# Reading a nanobody interface on HapK, replacement by replacement

The surface this nanobody covered on HapK, a REDY-like protein from Actinomycetes, was mostly helical, with adjoining loops and a short stretch of strand. Acidic side chains dotted it, interspersed with leucines and aromatic rings. Nothing was measured in a lab: every structure and every effect came from a computer prediction.

Target sequence: MTVFAINTFRLRRGVDVQEFARFSADLDRPTCLAHDVVERFEVFLETGEPPRVVEVMGVRDWAEWESLRDTHPSFEPVLARFSELVDTESVSTHLTMTLDDVRKG

Starting nanobody: EVQLVESGGGLVQPGGSLTLSCAASGFTFSELNFAWYRQAPGKKRELVAGILRRGLFVYMDSVKGRFTISRDNAKNSVYLQMNSLRAEDTAVYYCAASDGPDIFDGKYWGQGTLVTVSS

Here is the predicted structure of the unmutated complex.
């Protein structure tokens, strides 16, 4: 059953949104999407001020994803770069399922 | 409640070494992600190194190759080995822990231990 992780966060003071956008497009999303447990990974910017980044990642199985994320060496440079760009204390994560996928009736 | 206690800070000369320790209690240690943060005077607190519950680790670029984070699940402790210390490493170092899908720290914090690098 697909789980959607909804992550929100602010960038560190002085970080250019375009710099984060390049990281997302060139490193974060490709690294995650290279694994078939990751079914989708979309990234949005809030339209207000100050903006937050919103990430939606759909994974086939959360336990499988978590085990992979926590061990696979390809994620080390992703986490390192993320922590340079993001105010890591601002990160909030919610695990969700679509109502259509889990509700019967 | 989760409690984290740091120790090992002190005064050290440039080029020297220190080992910081973080003892954790009040939870299942093996299910936590841990990080060391530091805050220099007048600066925002920043991530130094992190270690995930299943072993992946991350370092900020300026400490890579000099600092090593590790965990000992049997002793409920996290360590930061700091080698080749420089004046810019002077800061209060905090141990922090996270227990959920959020792999970054923000839930549980220790009191901090001061590291001063000076001649």
């Amino acid at each position: 059953m697909t789980v959607f992780a909804i992550n929100t966060f602010r960038l560190r003071r002085g970080v250019d949104v375009q710099e984060f956008a390049r990281f997302s497009a060139d490193l974060d999303r490709p690294t995650c999407l290279a694994h078939d447990v990751v079914e989708r990974f979309e990234v949005f910017l809030e339209t207000g001020e100050p903006p937050r980044v919103v990430e939606v990642m759909g994974v086939r199985d959360w336990a499988e994803w978590e085990s992979l994320r926590d061990t696979h060496p390809s994620f080390e440079p992703v986490l390192a770069r993320f922590s340079e760009l993001v105010d890591t204390e601002s990160v909030s994560t919610h695990l969700t399922m679509t109502l259509d996928d889990v509700r019967k009736g | 409640e989760v409690q984290l206690v740091e120790s090992g800070g002190g005064l050290v000369q440039p080029g020297g070494s220190l080992t910081l320790s973080c003892a954790a209690s009040g939870f299942t240690f093996s299910e936590l992600n841990f990080a060391w943060y530091r805050q220099a005077p007048g600066k925002k607190r920043e991530l130094v190194a992190g270690i995930l519950r299943r072993g992946l680790f991350v370092y900020m670029d300026s400490v890579k190759g000099r600092f090593t984070i590790s965990r000992d699940n049997a002793k409920n402790s996290v360590y930061l080995q700091m080698n080749s210390l420089r004046a810019e490493d002077t800061a209060v170092y905090y141990c922090a822990a996270s227990d959920g899908p959020d792999i970054f720290d923000g839930k549980y914090w220790g009191q901090g231990t001061l590291v001063t690098v000076s001649s």

Residues are numbered sequentially along each chain, without an antibody scheme. At the start, the binder's CDR2 loop lay along the target from E66 to A80, CDR3 reached the target's F82, T93 and L95, and framework residues formed salt bridges with the target's R12, D87 and E89. Each mutant of the binder was compared with the parent sequence, meaning the best design up to that point.

## D102N

D102 in CDR3 only grazed the target's V91 and T93. With asparagine there, predicted affinity rose, and the mutant became the parent sequence. N102 settled against both residues and hydrogen-bonded to the backbone of V91, while the binder's M60 gained contact with the target's S83 and E84. An amide can donate a hydrogen bond where a carboxylate cannot, which probably suited this spot.

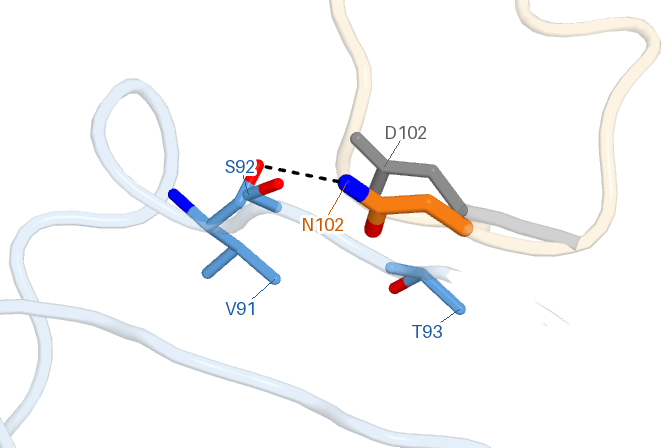
D102N beside the target's V91, S92 and T93, with the old side chain gray, the new one orange and target residues blue. The close-ups each come from a single predicted structure, whose polar contacts are dashed; a bond that most other predictions lack is treated as absent in the text.

## P101S

The binder's neighboring P101 rested on the target's W62, T93 and L95, and its backbone hydrogen-bonded to R69. The serine mutant ranked worse and was dropped. It kept the backbone bond but lost the packing, and the binder's N102 lost its bond to the target's V91. This largely nonpolar patch appeared to favor the proline ring.

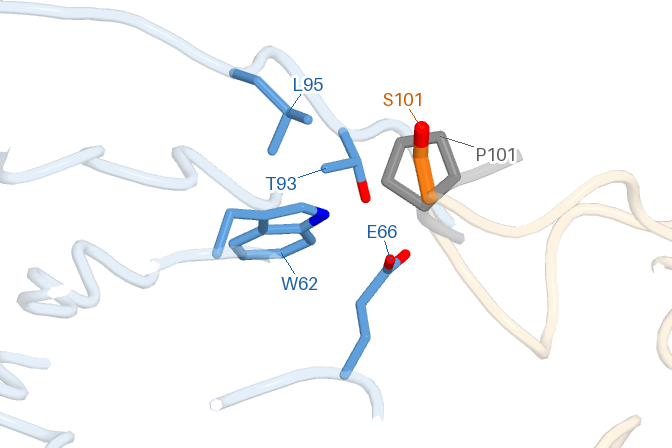
P101S with the target's W62, E66, T93 and L95.

## G55L

G55 in CDR2 made marginal contact with the target's D70. Leucine was predicted to be damaging, so glycine stayed. The larger side chain added no packing, and the binder's M60 came away from the target's S83 and E84. The loop may have needed a backbone shape that glycine adopts more easily.

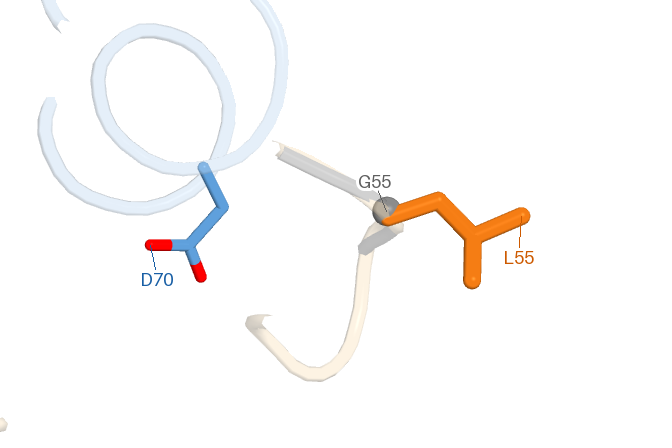
G55L next to the target's D70.

## N33H

N33 in CDR1 had no consistent contact with the target. The predicted effect of histidine was positive, and it joined the parent sequence. H33 only brushed the target's R69 and D70, but CDR3 shifted: N102 traded its hydrogen bond to the target's V91 for one to T93, D105 bonded to that threonine's backbone, and F104 met the target's V91. Some packing was lost elsewhere, and the benefit may have been indirect.

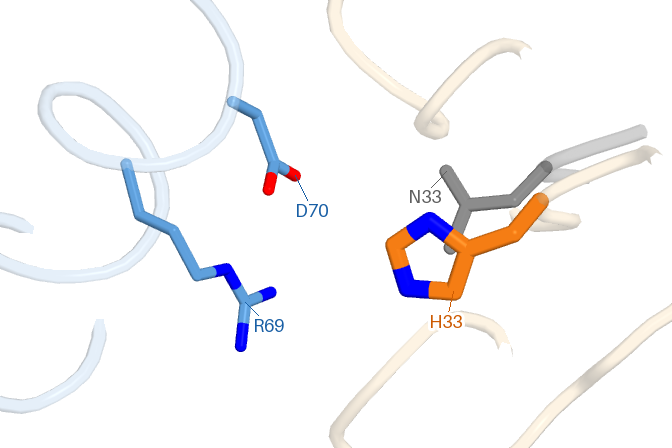
N33H near the target's R69 and D70.

## L56D and K107N

The binder's L56 shared a backbone hydrogen bond with the target's D70 and lay against D70, T71, F75 and E76. K107, in CDR3, touched the target's E89. Predicted affinity fell sharply when both were replaced, and neither change was kept.

D56 retained contact with the target's D70 and T71 but lost the backbone bond, and N107 had no steady partner. A new negative charge near the target's D70 and E76 was a plausible cause, although the two replacements were not separated.

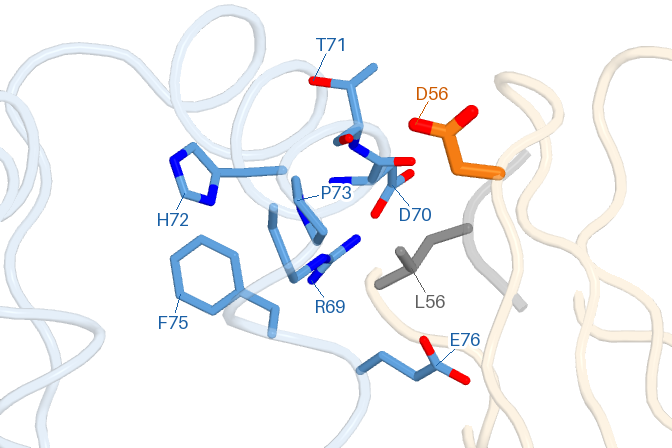
L56D among target residues including D70, T71, F75 and E76.

## L56S

The same leucine, spanning the target's D70, T71, F75 and E76, was next changed to serine alone. This was predicted to be tolerated, and the parent sequence stood. S56 gave up the packing but hydrogen-bonded to the backbone of the target's D70. Leucine's bulk thus seemed dispensable, pointing to aspartate or K107N as the trouble in the previous mutant.

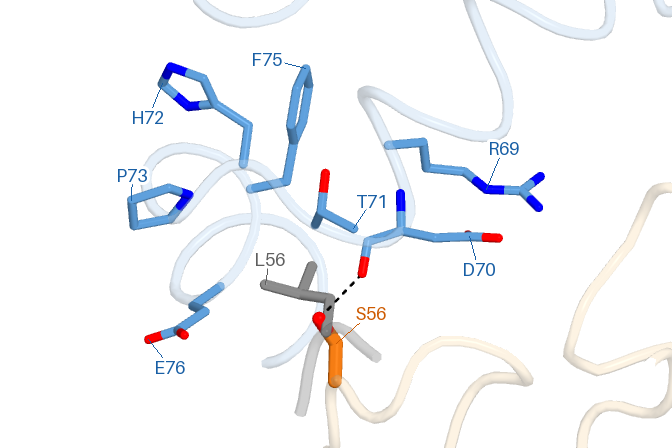
L56S with the target's R69 through P73, F75 and E76.

## G55P and V58N

In CDR2, G55 skimmed the target's D70, while V58 sat on the target's L79 and A80. The double mutant ranked far worse and was discarded.

P55 pressed against the target's D70 and T71, but N58 scarcely reached A80. The binder's R53 and R54 also lost contacts. Proline may have distorted the loop, and a polar amide probably matched the hydrophobic patch poorly. Either or both could have been responsible.

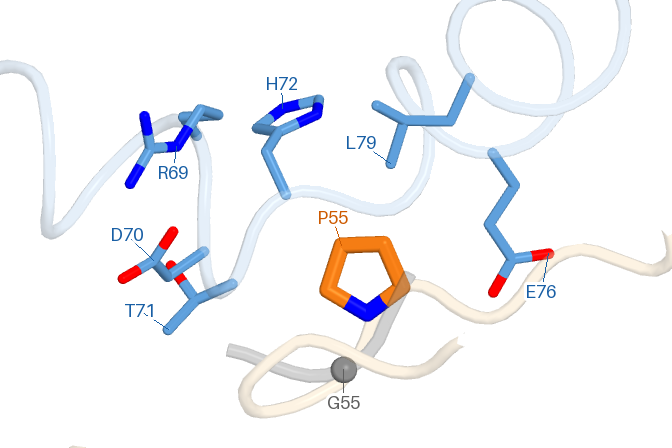
G55P, with the old binder laid onto the new pose, near target residues including D70, T71 and L79.

## F57T and V58F

The binder's F57 lightly touched the target's E76, and its neighbor V58 contacted the target's L79 and A80. Replacing them with threonine and phenylalanine had a strongly positive predicted effect, and both were carried forward.

T57 remained peripheral, and F58 covered the same two residues as valine had. The binder's L52 gained contact with the target's R69 and L79, although CDR3 lost hydrogen bonds to the target's R69 and T93. An aromatic ring plausibly filled the hydrophobic patch better, but neither replacement was made alone.

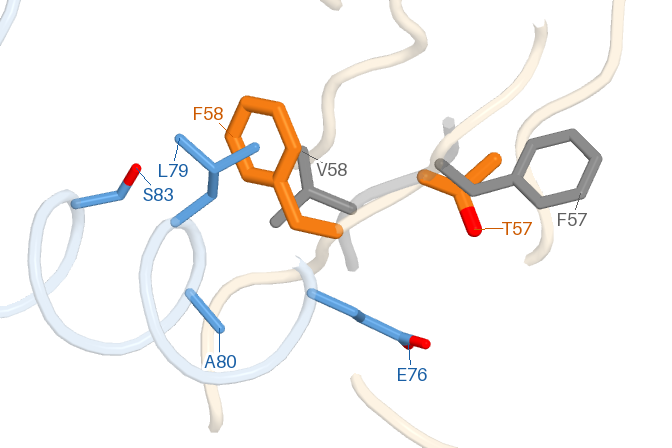
V58F and F57T with the target's E76, L79, A80 and S83.

## T57A

The binder's new T57 hardly reached the target's E76. Alanine left predicted affinity about level and was not adopted. It made the same faint contact, suggesting that threonine's hydroxyl contributed little.

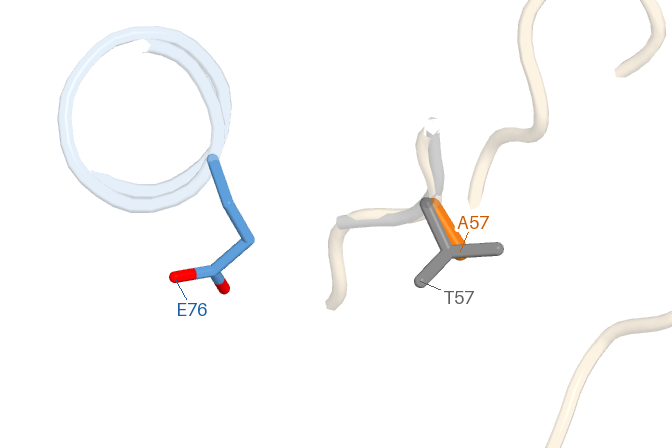
T57A beside the target's E76.

## R54L

R54 in CDR2 lay across the target's S67, D70 and T71. The leucine mutant ranked about the same, so arginine remained. L54 covered the same residues, though the binder's R53 lost its salt bridge to the target's E66. Position 54 apparently did not need a positive charge.

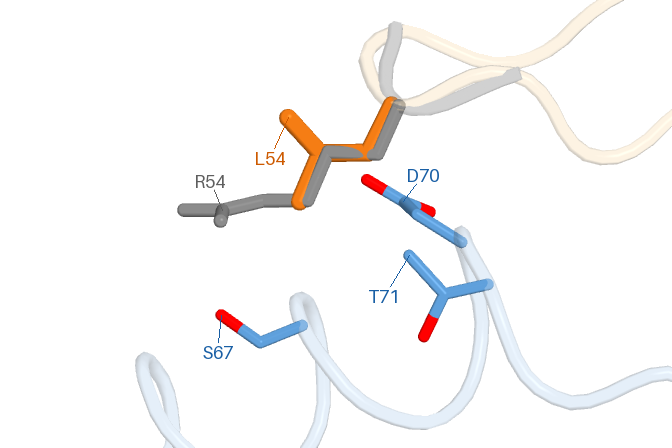
R54L with the target's S67, D70 and T71.

## T57Y

Tyrosine was then tried in place of the binder's T57, on the fringe of the target's E76. The predicted effect was neutral, leaving the parent sequence unchanged. The ring found no additional partner, which probably explained why its size made no difference.

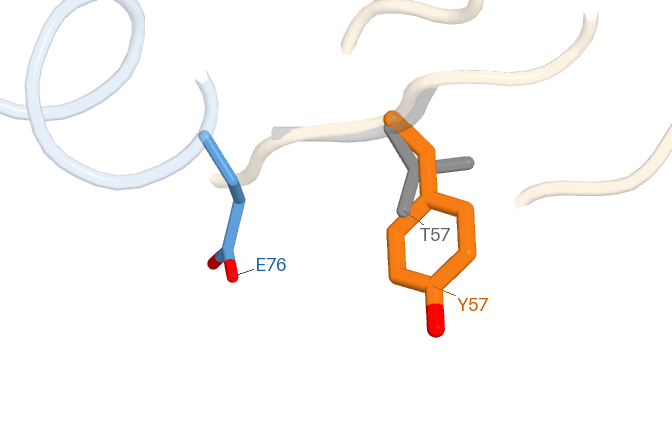
T57Y near the target's E76.

## T57I

Isoleucine offered a nonpolar, similarly branched substitute for the binder's T57 and its slight contact with the target's E76. It was predicted to be tolerated but was not retained. I57 stayed just as peripheral, and the binder's L52 slipped off the target's L79 at no evident cost.

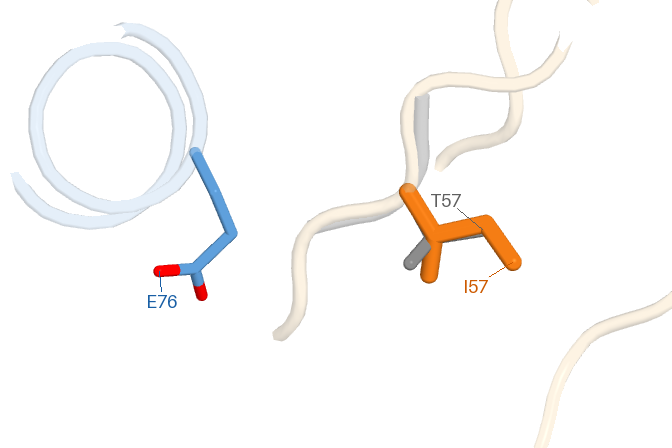
T57I next to the target's E76.

## T57K

Lysine put a positive charge where the binder's T57 had grazed the target's acidic E76. Predicted affinity held roughly steady, and threonine stayed. No salt bridge formed, suggesting that a nearby opposite charge was of little use without close contact.

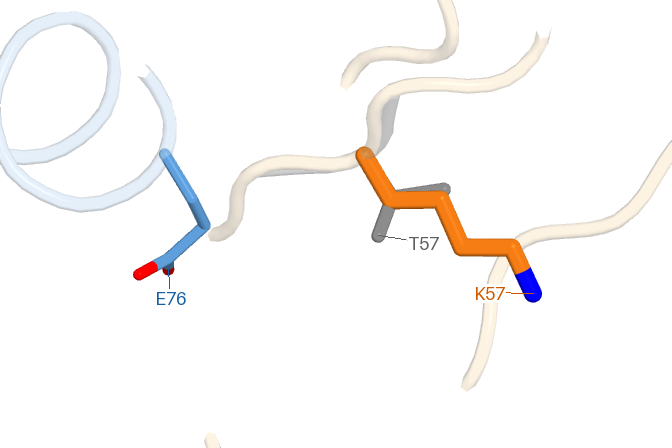
T57K alongside the target's E76.

## L52S

L52 in CDR2 leaned on the target's R69, D70 and L79. The serine mutant ranked on a par with the parent sequence and was set aside. S52 hydrogen-bonded to the backbone of the target's D70, while the binder's F104 picked up the target's L79. These gains may have offset the lost packing.

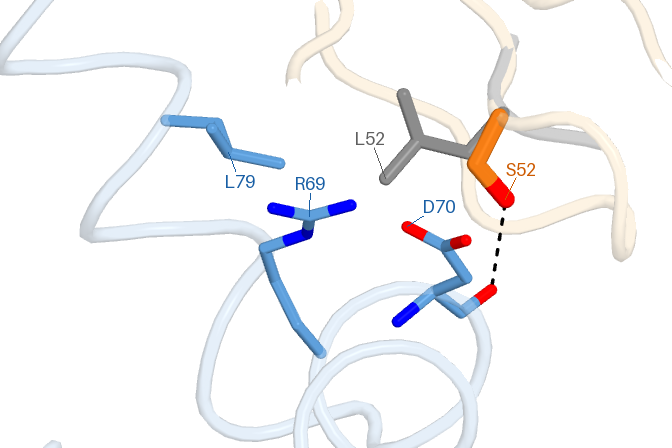
L52S with the target's R69, D70 and L79.

## R54S and N102F

The binder's R54 covered the target's S67, D70 and T71. In CDR3, N102 touched the target's V91 and T93 and was again bonded to the V91 backbone. Together the replacements were predicted to be damaging, and both were dropped.

S54 contacted only the target's D70, bonding to its backbone. F102 lost asparagine's hydrogen bond and lay against the target's L79, F82 and V91, while the binder's L56 lost its backbone bond to the target's D70. The new hydrophobic contacts perhaps failed to repay those losses, though neither replacement could be singled out.

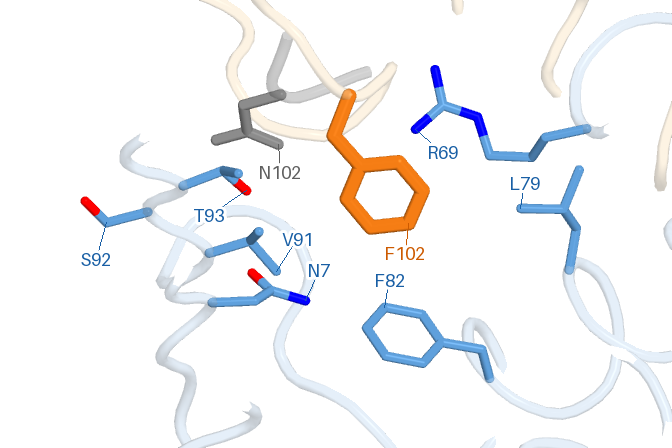
N102F among target residues including L79, F82, V91 and T93.

## T57A and D99T

The binder's T57 had only its glancing contact with the target's E76, and D99 in CDR3 had no lasting partner. Changing both had a neutral predicted effect, so the parent sequence was kept. A57 and T99 stayed similarly uninvolved, consistent with both positions lying outside the core of the interface.

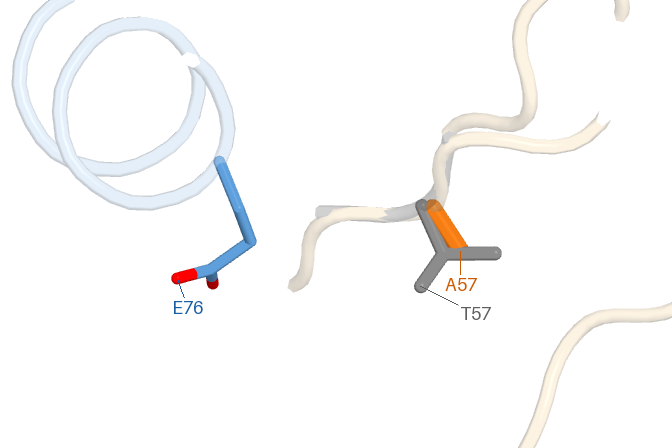
T57A, from the double mutant, beside the target's E76.

## R53E

R53 in CDR2 formed salt bridges with the target's E66 and D70. Reversing its charge left the ranking about the same, and arginine was retained. E53 lost both bridges and sat near the like charge of the target's D70. The contacts did not explain this tolerance.

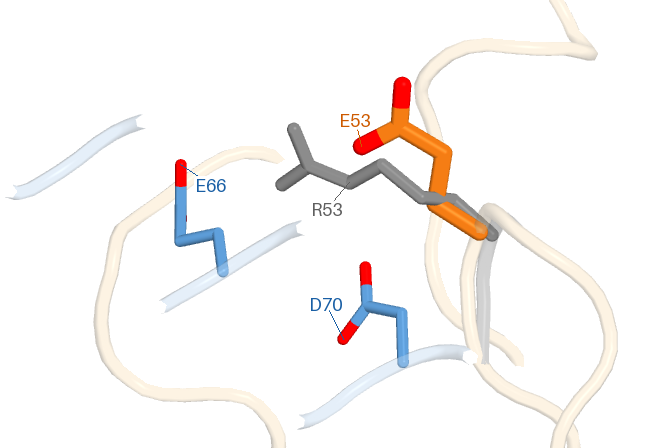
R53E with the target's E66 and D70.

## P101G

The binder's P101 still nestled against the target's W62, T93 and L95. With glycine, predicted affinity fell, so proline stayed. G101 made a backbone hydrogen bond to the target's R69 but none of the ring's packing. As with serine, the likely cost was lost nonpolar contact, perhaps along with a looser loop.

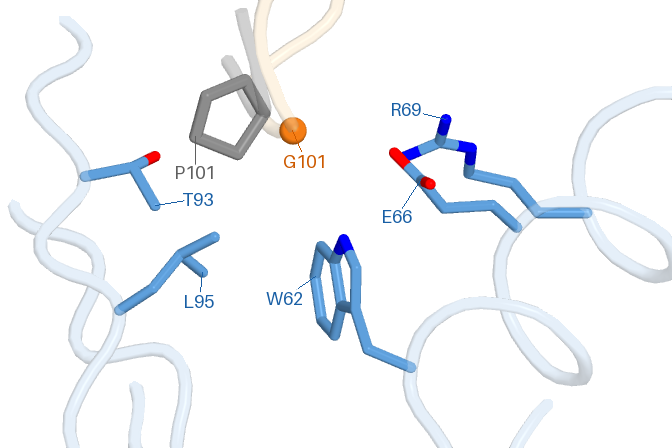
P101G with the target's W62, E66, R69, T93 and L95.

## D102N, N33H, F57T and V58F together

The best design overall carried these four replacements. It ranked far better than the start, and its interface was predicted with confidence.

Final nanobody: EVQLVESGGGLVQPGGSLTLSCAASGFTFSELHFAWYRQAPGKKRELVAGILRRGLTFYMDSVKGRFTISRDNAKNSVYLQMNSLRAEDTAVYYCAASDGPNIFDGKYWGQGTLVTVSS

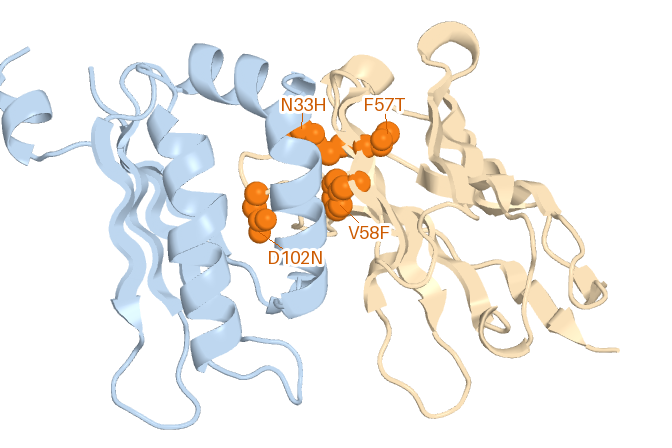
The whole final complex, with the target pale blue, the binder pale orange and the side chains that differ from the start as orange spheres.

## What HapK wants from a binder

The predictions favored nonpolar cover on two patches. Proline at binder position 101 suited the target's W62, T93 and L95. Phenylalanine at binder position 58 covered the target's L79 and A80, though its gain came jointly with F57T. They also favored a neutral amide at binder position 102, beside the target's V91 and T93, and histidine at binder position 33. The binder's F104 and its framework contacts with the target's R12, D87, T88 and E89 completed the interface but were never varied.

Elsewhere the binder had latitude. Position 57 accepted small, branched, aromatic and positively charged side chains. Positions 52 and 56 each accepted a serine that bonded to the backbone of the target's D70, and neither 53 nor 54 individually required arginine.

The predictions argued against serine or glycine at binder position 101 and leucine at 55. They also disfavored L56D with K107N, G55P with V58N, and R54S with N102F, in each case as a pair.